Scientist: The binder covers the C-terminal helix of Redoxin from Porphyromonadaceae, along with a neighboring loop. It is a 77-residue minibinder.

The target sequence is: MNRIAVTMKGKPITLIGKTTRKGEEALRFYGMGRQLETISLEDFKNKNVLITSFLSVDIPACAAQLHRLDNIAKSLGKDLMIVAISCDLPYAQERFCEIEGIRNITMLSDYRDIDFGLKYGFLIDELRLLTQGIVIISKERKIKYVEYVPEVTQELSYDKLLAALEFLE

The starting binder is: GDDAFERVLRKIRAGDFTLEAHDEAVRVMRDLARAGDKRRLRAVYEAVQDNSDLASSPEEKALVRSLFRVMRELYRQ

Co-folded model of the target and the binder:
């Protein structure tokens, strides 16, 4: 397996966990919802799922990204679930969504068990935070798109991910 | 068939994201969409998705973005 090289402001960071590849079966994972309930991939039956991994709701660039993805979720309709995952506590995620008016994406916290981060290879060893990226999982639970953002401060590849969403089926 | 479609795939897989290659790919994609050939249109999409990181200059990256936008429009139809 080729290792994924990622930097934060030019400094190399170490991703740990299983690197996710397009074409693989999606691994089951769970996180904690904003009401402290367990939410798993199986809770999105018959939906395509776009997972956005990110560092923290407390980082302005991440907040801006979540707003953009919230608008994309609003525009794309009922067959897609956008799930945003970070290691923030559920309380911080709840406060963020209420203050910022995030209404169309599902927030999950990976803080306790890092179940998503380890299974999908998004955990930053040095920080115990999740790196920036995207995983798109089809209704058939195949991985259709994976992005580990090469420099954490760079934007997601929106043209690539939007094309991947259009070509789901 | 054929020949134009296969040439477009070869150029994409080789990382040829020049304006000339872009314009040929767009013409081929439009022809495929008119013919209702979603299978081949998907093949072009997969090739671009798998090889887009070969685009290195700002110009090449912009042309790759243009390809994605065209593919989205045509596939939706």
């Amino acid at each position: 397996m080729n290792r994924i090289a990622v930097t934060m402001k030019g400094k190399p960071i170490t991703l740990i966990g299983k690197t996710t590849r397009k074409g693989e079966e999606a691994l089951r994972f769970y996180g904690m919802g904003r009401q402290l309930e367990t939410i798993s991939l199986e809770d999105f039956k018959n939906k395509n799922v776009l997972i956005t991994s990110f560092l923290s709701v407390d980082i302005p660039a991440c907040a801006a990204q979540l707003h953009r993805l919230d608008n994309i979720a609003k525009s794309l309709g009922k067959d897609l679930m956008i799930v945003a995952i970070s290691c923030d506590l559920p309380y911080a995620q709840e406060r963020f969504c209420e203050i910022e008016g995030i209404r169309n994406i599902t927030m999950l916290s990976d803080y306790r068990d890092i179940d998503f981060g380890l299974k999908y290879g998004f955990l930053i060893d040095e920080l115990r935070l999740l790196t920036q990226g995207i995983v798109i999982i089809s209704k058939e639970r195949k991985i259709k798109y994976v992005e580990y953002v090469p420099e954490v401060t760079q934007e997601l590849s929106y043209d690539k991910l939007l094309a991947a969403l259009e070509f789901l089926e | 068939g054929d020949d134009a479609f296969e040439r477009v795939l070869r150029k994409i897989r080789a990382g040829d994201f020049t304006l000339e290659a872009h314009d040929e790919a767009v013409r081929v994609m439009r022809d495929l969409a008119r013919a209702g050939d979603k299978r081949r249109l998907r093949a072009v999409y997969e090739a671009v998705q798998d090889n887009s990181d070969l685009a290195s200059s700002p110009e090449e990256k912009a042309l790759v973005r243009s390809l994605f936008r065209v593919m989205r429009e045509l596939y939706r139809q």

Colleague: On that target helix, A163, A164 and F167 form a nonpolar patch flanked by the charged D159, K160 and E166, while the loop supplies K22. The binder faces them with helices 3 and 4. All structures and binding effects here are computed, not measured in a laboratory.

Scientist: Each trial is compared with the parent, the best design so far. The first is Y45M/R65Y. Binder Y45 rests on target A163, A164 and F167, and binder R65 lies against D159. Does this push predicted affinity up or down?

Colleague: Far down, with no reliable bound structure. Losing a ring over the nonpolar patch could matter, as could losing a positive charge beside D159, but the pair doesn't separate them.

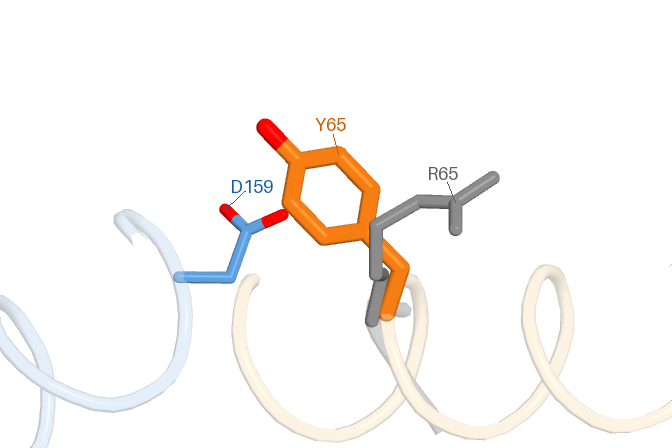
R65Y beside target D159, with the variant overlaid on the parent's pose, the old side chain gray, the new one orange and the target blue. Only one of the repeated predictions is pictured each time, with dashes for its possible hydrogen bonds; a bond that most other predictions lack is treated as absent in the text.

Scientist: Binder F68, in helix 4, lies against target D159, K160 and A163. Is the F68→K variant predicted to be a stronger binder?

Colleague: No, a far weaker one, and its placement is uncertain. Lysine probably suits this site poorly, bringing charge over A163 and next to the target's own K160.

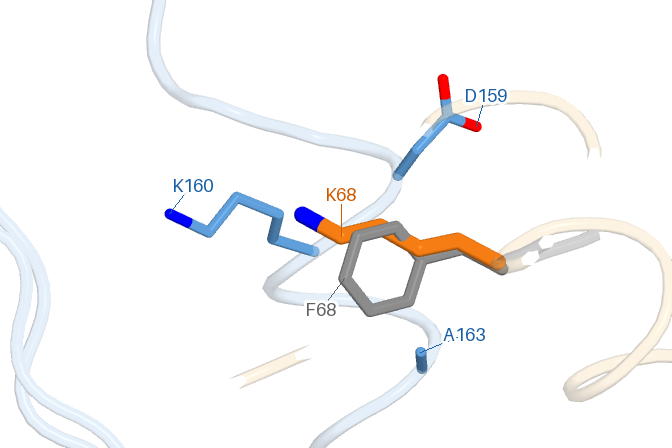
F68→K overlaid on the parent's pose, with target D159, K160 and A163.

Scientist: At the same site, does F68→Y give the target a stronger predicted partner than the parent?

Colleague: No, a weaker one. Tyrosine touches the same residues, but binder Q49 leaves target Y145 and the K160 backbone, hydrogen-bonding instead to K22 and the K144 backbone. The added hydroxyl may be awkward in a nonpolar contact and disturb its surroundings.

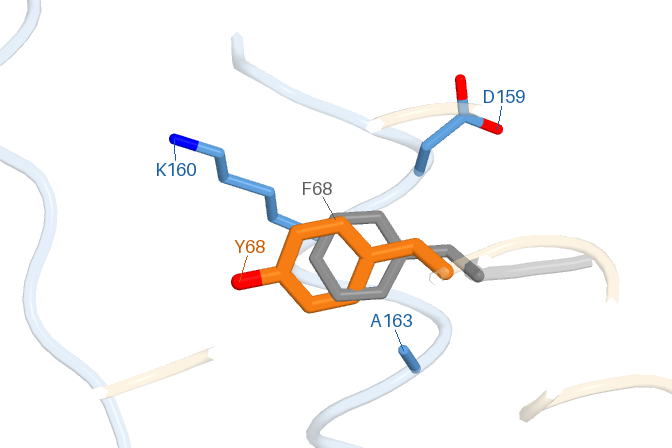
F68→Y with target D159, K160 and A163.

Scientist: Does F68→L leave that contact, and predicted binding, intact?

Colleague: Yes, essentially untouched. Leucine also reaches D159, K160 and A163, which suggests the site needs nonpolar bulk more than a ring. Without a gain, the parent keeps F68.

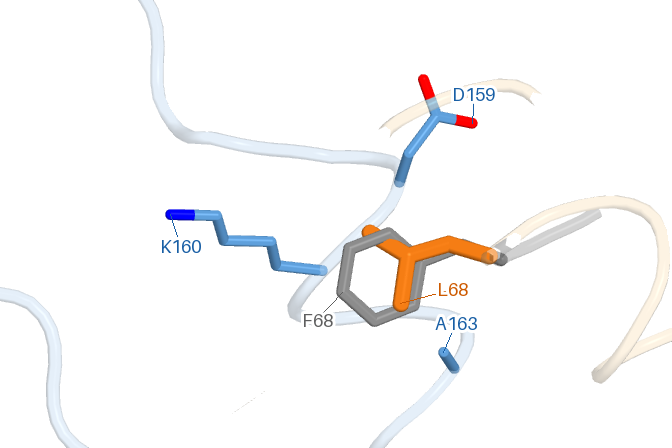
F68→L with target D159, K160 and A163.

Scientist: Binder D53, in helix 3, forms a salt bridge with target K160, and Y75, in helix 4, leans on E166 and F167. With D53Y/Y75M, would the binder be expected to hold on more firmly?

Colleague: No, much less firmly, and no dependable pose emerges. The pair removes a charge partner for K160 and a ring beside F167, so I can't assign the loss to either replacement.

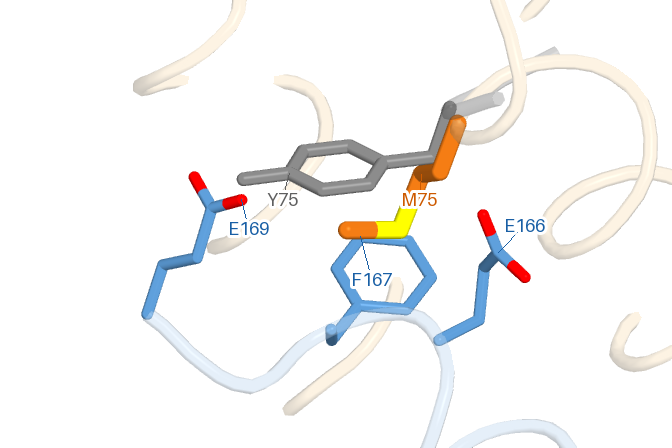
Y75→M overlaid on the parent's pose, with target E166, F167 and E169.

Scientist: Binder D23, in helix 2, has no consistent contact with the target. Does D23→A improve predicted affinity?

Colleague: No, it is steady. Alanine makes no lasting contact either, as fits a position outside the interface. The replacement is not carried forward.

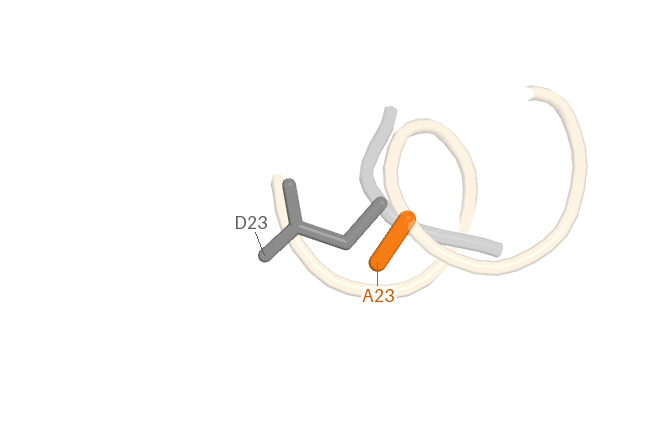
D23→A, with no target residue close enough to be drawn.

Scientist: Binder E46, in helix 3, forms a salt bridge with target K22, while R72, in helix 4, stretches along L162, A163 and E166. Which way does E46Y/R72K move predicted affinity?

Colleague: Sharply down, leaving no trustworthy pose. Tyrosine cannot supply the negative charge that paired with K22, a plausible cause. Lysine keeps arginine's charge but changes its reach, and its share is unknown.

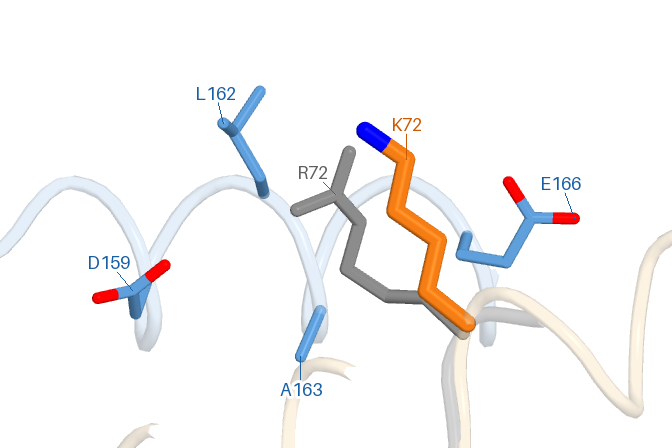
R72→K overlaid on the parent's pose, with target D159, L162, A163 and E166.

Scientist: Back to binder Y45, which covers target A163, A164 and F167 from helix 3. Is Y45→L alone a stronger binder in the predictions?

Colleague: No, it's far weaker, with no settled binding arrangement. Nonpolar character alone seems insufficient here. Alanines leave a shallow surface that a broad ring can cover while also meeting F167, and leucine probably cannot span it.

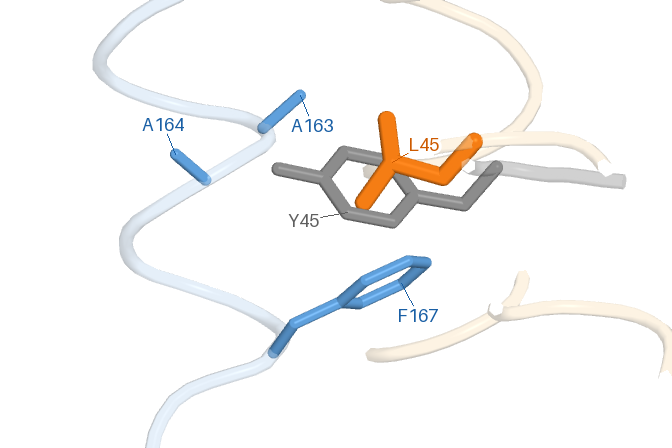
Y45→L with target A163, A164 and F167.

Scientist: And does Y45→D, over that same patch, make a stronger predicted partner?

Colleague: No, a much weaker one, again without a credible pose. Aspartate lacks the ring too, and would put a charge against nonpolar groups that cannot compensate for the water it sheds.

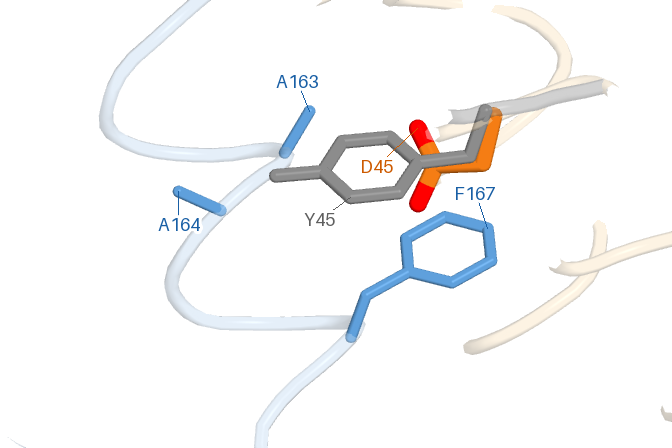
Y45→D overlaid on the parent's pose, with target A163, A164 and F167.

Scientist: In helix 3, binder R42 lies against target F167 and hydrogen-bonds to its backbone, while S52 hydrogen-bonds to K160. Does predicted binding survive R42G/S52D?

Colleague: No, it is severely impaired, and the binder can't be placed with confidence. Aspartate could in principle pair with K160, but glycine removes the side chain at F167 and tends to loosen helices. That makes R42→G a suspect, though it isn't isolated.

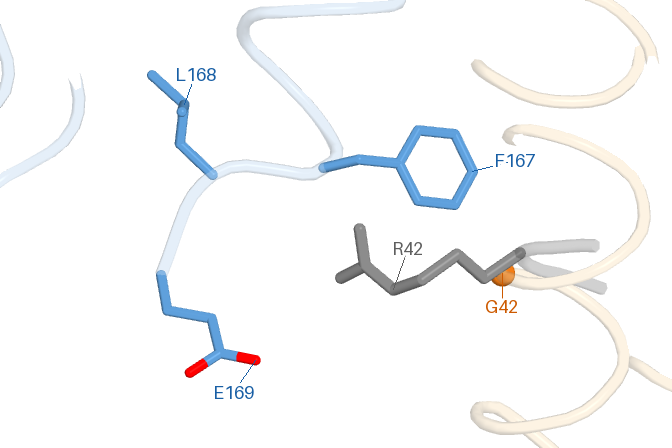
R42→G with target F167, L168 and E169.

Scientist: Binder Y75 sits against target E166 and F167. With Y75→K alone, would the modelled grip be firmer?

Colleague: Yes, much firmer, and this becomes the parent. Lysine still touches E166 and F167, and binder L41 now meets F167 as well. Its carbon chain may preserve the packing while its charge suits the acidic end of the target helix, although no salt bridge from K75 appears.

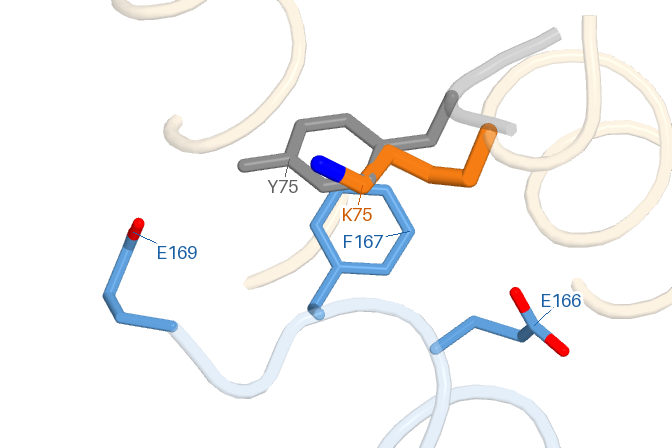
Y75→K with target E166, F167 and E169.

Scientist: In this parent, binder R42 keeps its F167 contacts and also forms a salt bridge with target E169. Binder R76, in helix 4, lies against E166 and forms a salt bridge with it. Does R42E/R76K improve predicted affinity?

Colleague: No, it drops steeply, with no convincing complex. Glutamate at 42 would face E169 with a like charge, so repulsion is a reasonable guess. The milder change at 76 may also contribute.

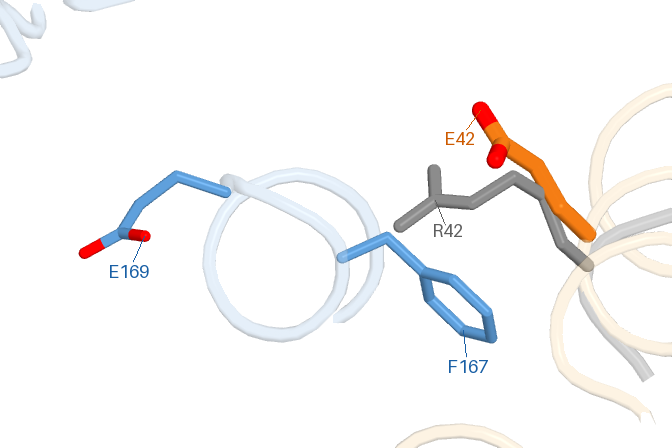
R42→E with target F167 and E169.

Scientist: Binder Q49, in helix 3, touches target Y145 and hydrogen-bonds to the K160 backbone. Binder E73, in helix 4, has no lasting target contact. Does Q49S/E73A send predicted affinity up or down?

Colleague: Up, and both replacements join the parent. S49 only grazes K22 and K160, and A73 makes no regular contact. Binder D53 loses its salt bridge with K160, and R72 leaves A163, so the contacts don't explain the gain. Alanine favors helices and the change removes a negative charge, but neither replacement can be credited alone.

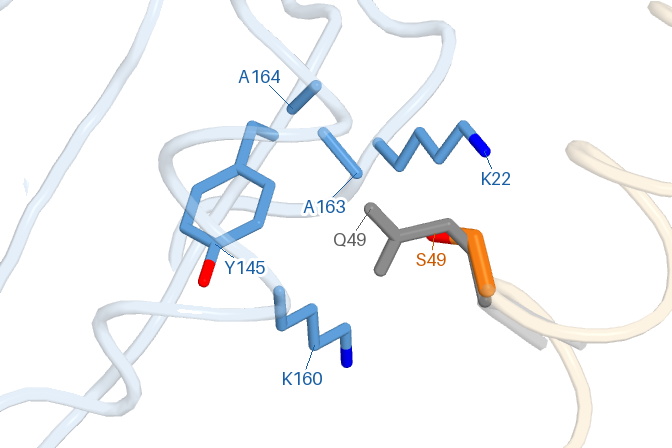
Q49→S with target K22, Y145, K160, A163 and A164.

Scientist: Binder R72 now lies against target L162 and E166. Is the R72→T variant expected to bind more strongly?

Colleague: Yes, more strongly, so it becomes the parent. Threonine gives up those contacts and hydrogen-bonds to the backbone of A163. A short side chain with a hydroxyl may fit this close approach of the helices better than a long, flexible one.

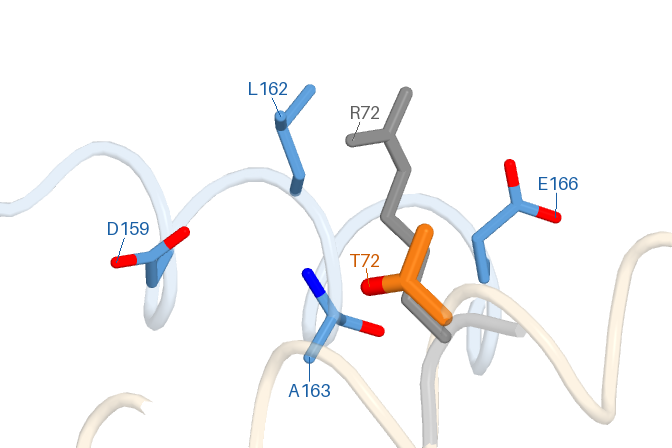
R72→T with target D159, L162, A163 and E166.

Scientist: Binder R42 still holds target F167 by packing and a backbone hydrogen bond, and Y45 still covers A163, A164 and F167. Does R42Q/Y45E give the target a stronger predicted partner?

Colleague: No, a far weaker one, with no reliable pose. Glutamate removes the ring and brings charge to the nonpolar patch, echoing Y45→D, while glutamine shortens and neutralizes position 42. Either could contribute.

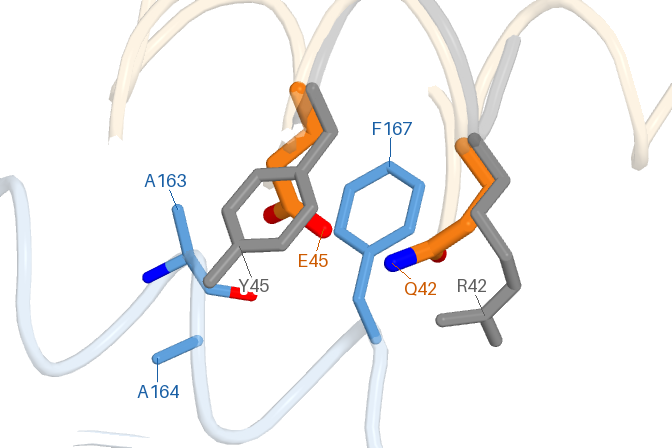
R42Q/Y45E overlaid on the parent's pose, with target A163, A164 and F167.

Scientist: Which design is best overall?

Colleague: The one carrying Q49S/R72T/E73A/Y75K. It is predicted to bind far better than the start, with a confidently modelled interface.

Its sequence is: GDDAFERVLRKIRAGDFTLEAHDEAVRVMRDLARAGDKRRLRAVYEAVSDNSDLASSPEEKALVRSLFRVMTALKRQ

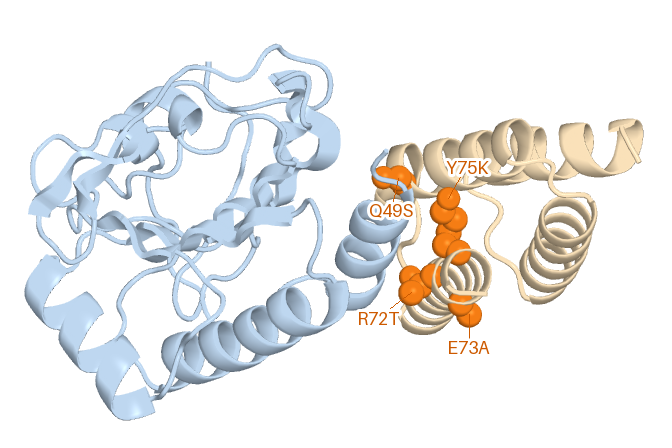
The whole final complex, with the target pale blue, the binder pale orange and side chains that differ from the start as orange spheres.

Scientist: What does this target want from a binder?

Colleague: The predictions favor close cover of target A163, A164 and F167. Binder position 45 does best with tyrosine, the only aromatic tried there, and L41, R42 and M71 help surround F167. Position 68 wants nonpolar bulk, either phenylalanine or leucine. At 72 they favor threonine reaching the A163 backbone, and at 75 lysine beside E166 and F167, the replacement with the largest predicted gain.

Around that center, the best design matches the target's charges. Binder E46 and D50 pair with K22, R69 with D159, and R76 with E166, while R65 lies against D159 and S52 hydrogen-bonds to K160. Support for keeping these and R42 is less direct, since they were changed only in pairs or not at all. The original contacts of Q49 and D53 appear dispensable.

The predictions argue against leucine or an acid at 45, and against lysine or tyrosine at 68. More tentatively, they discourage removing the arginine at 42 or the negative charge at 46.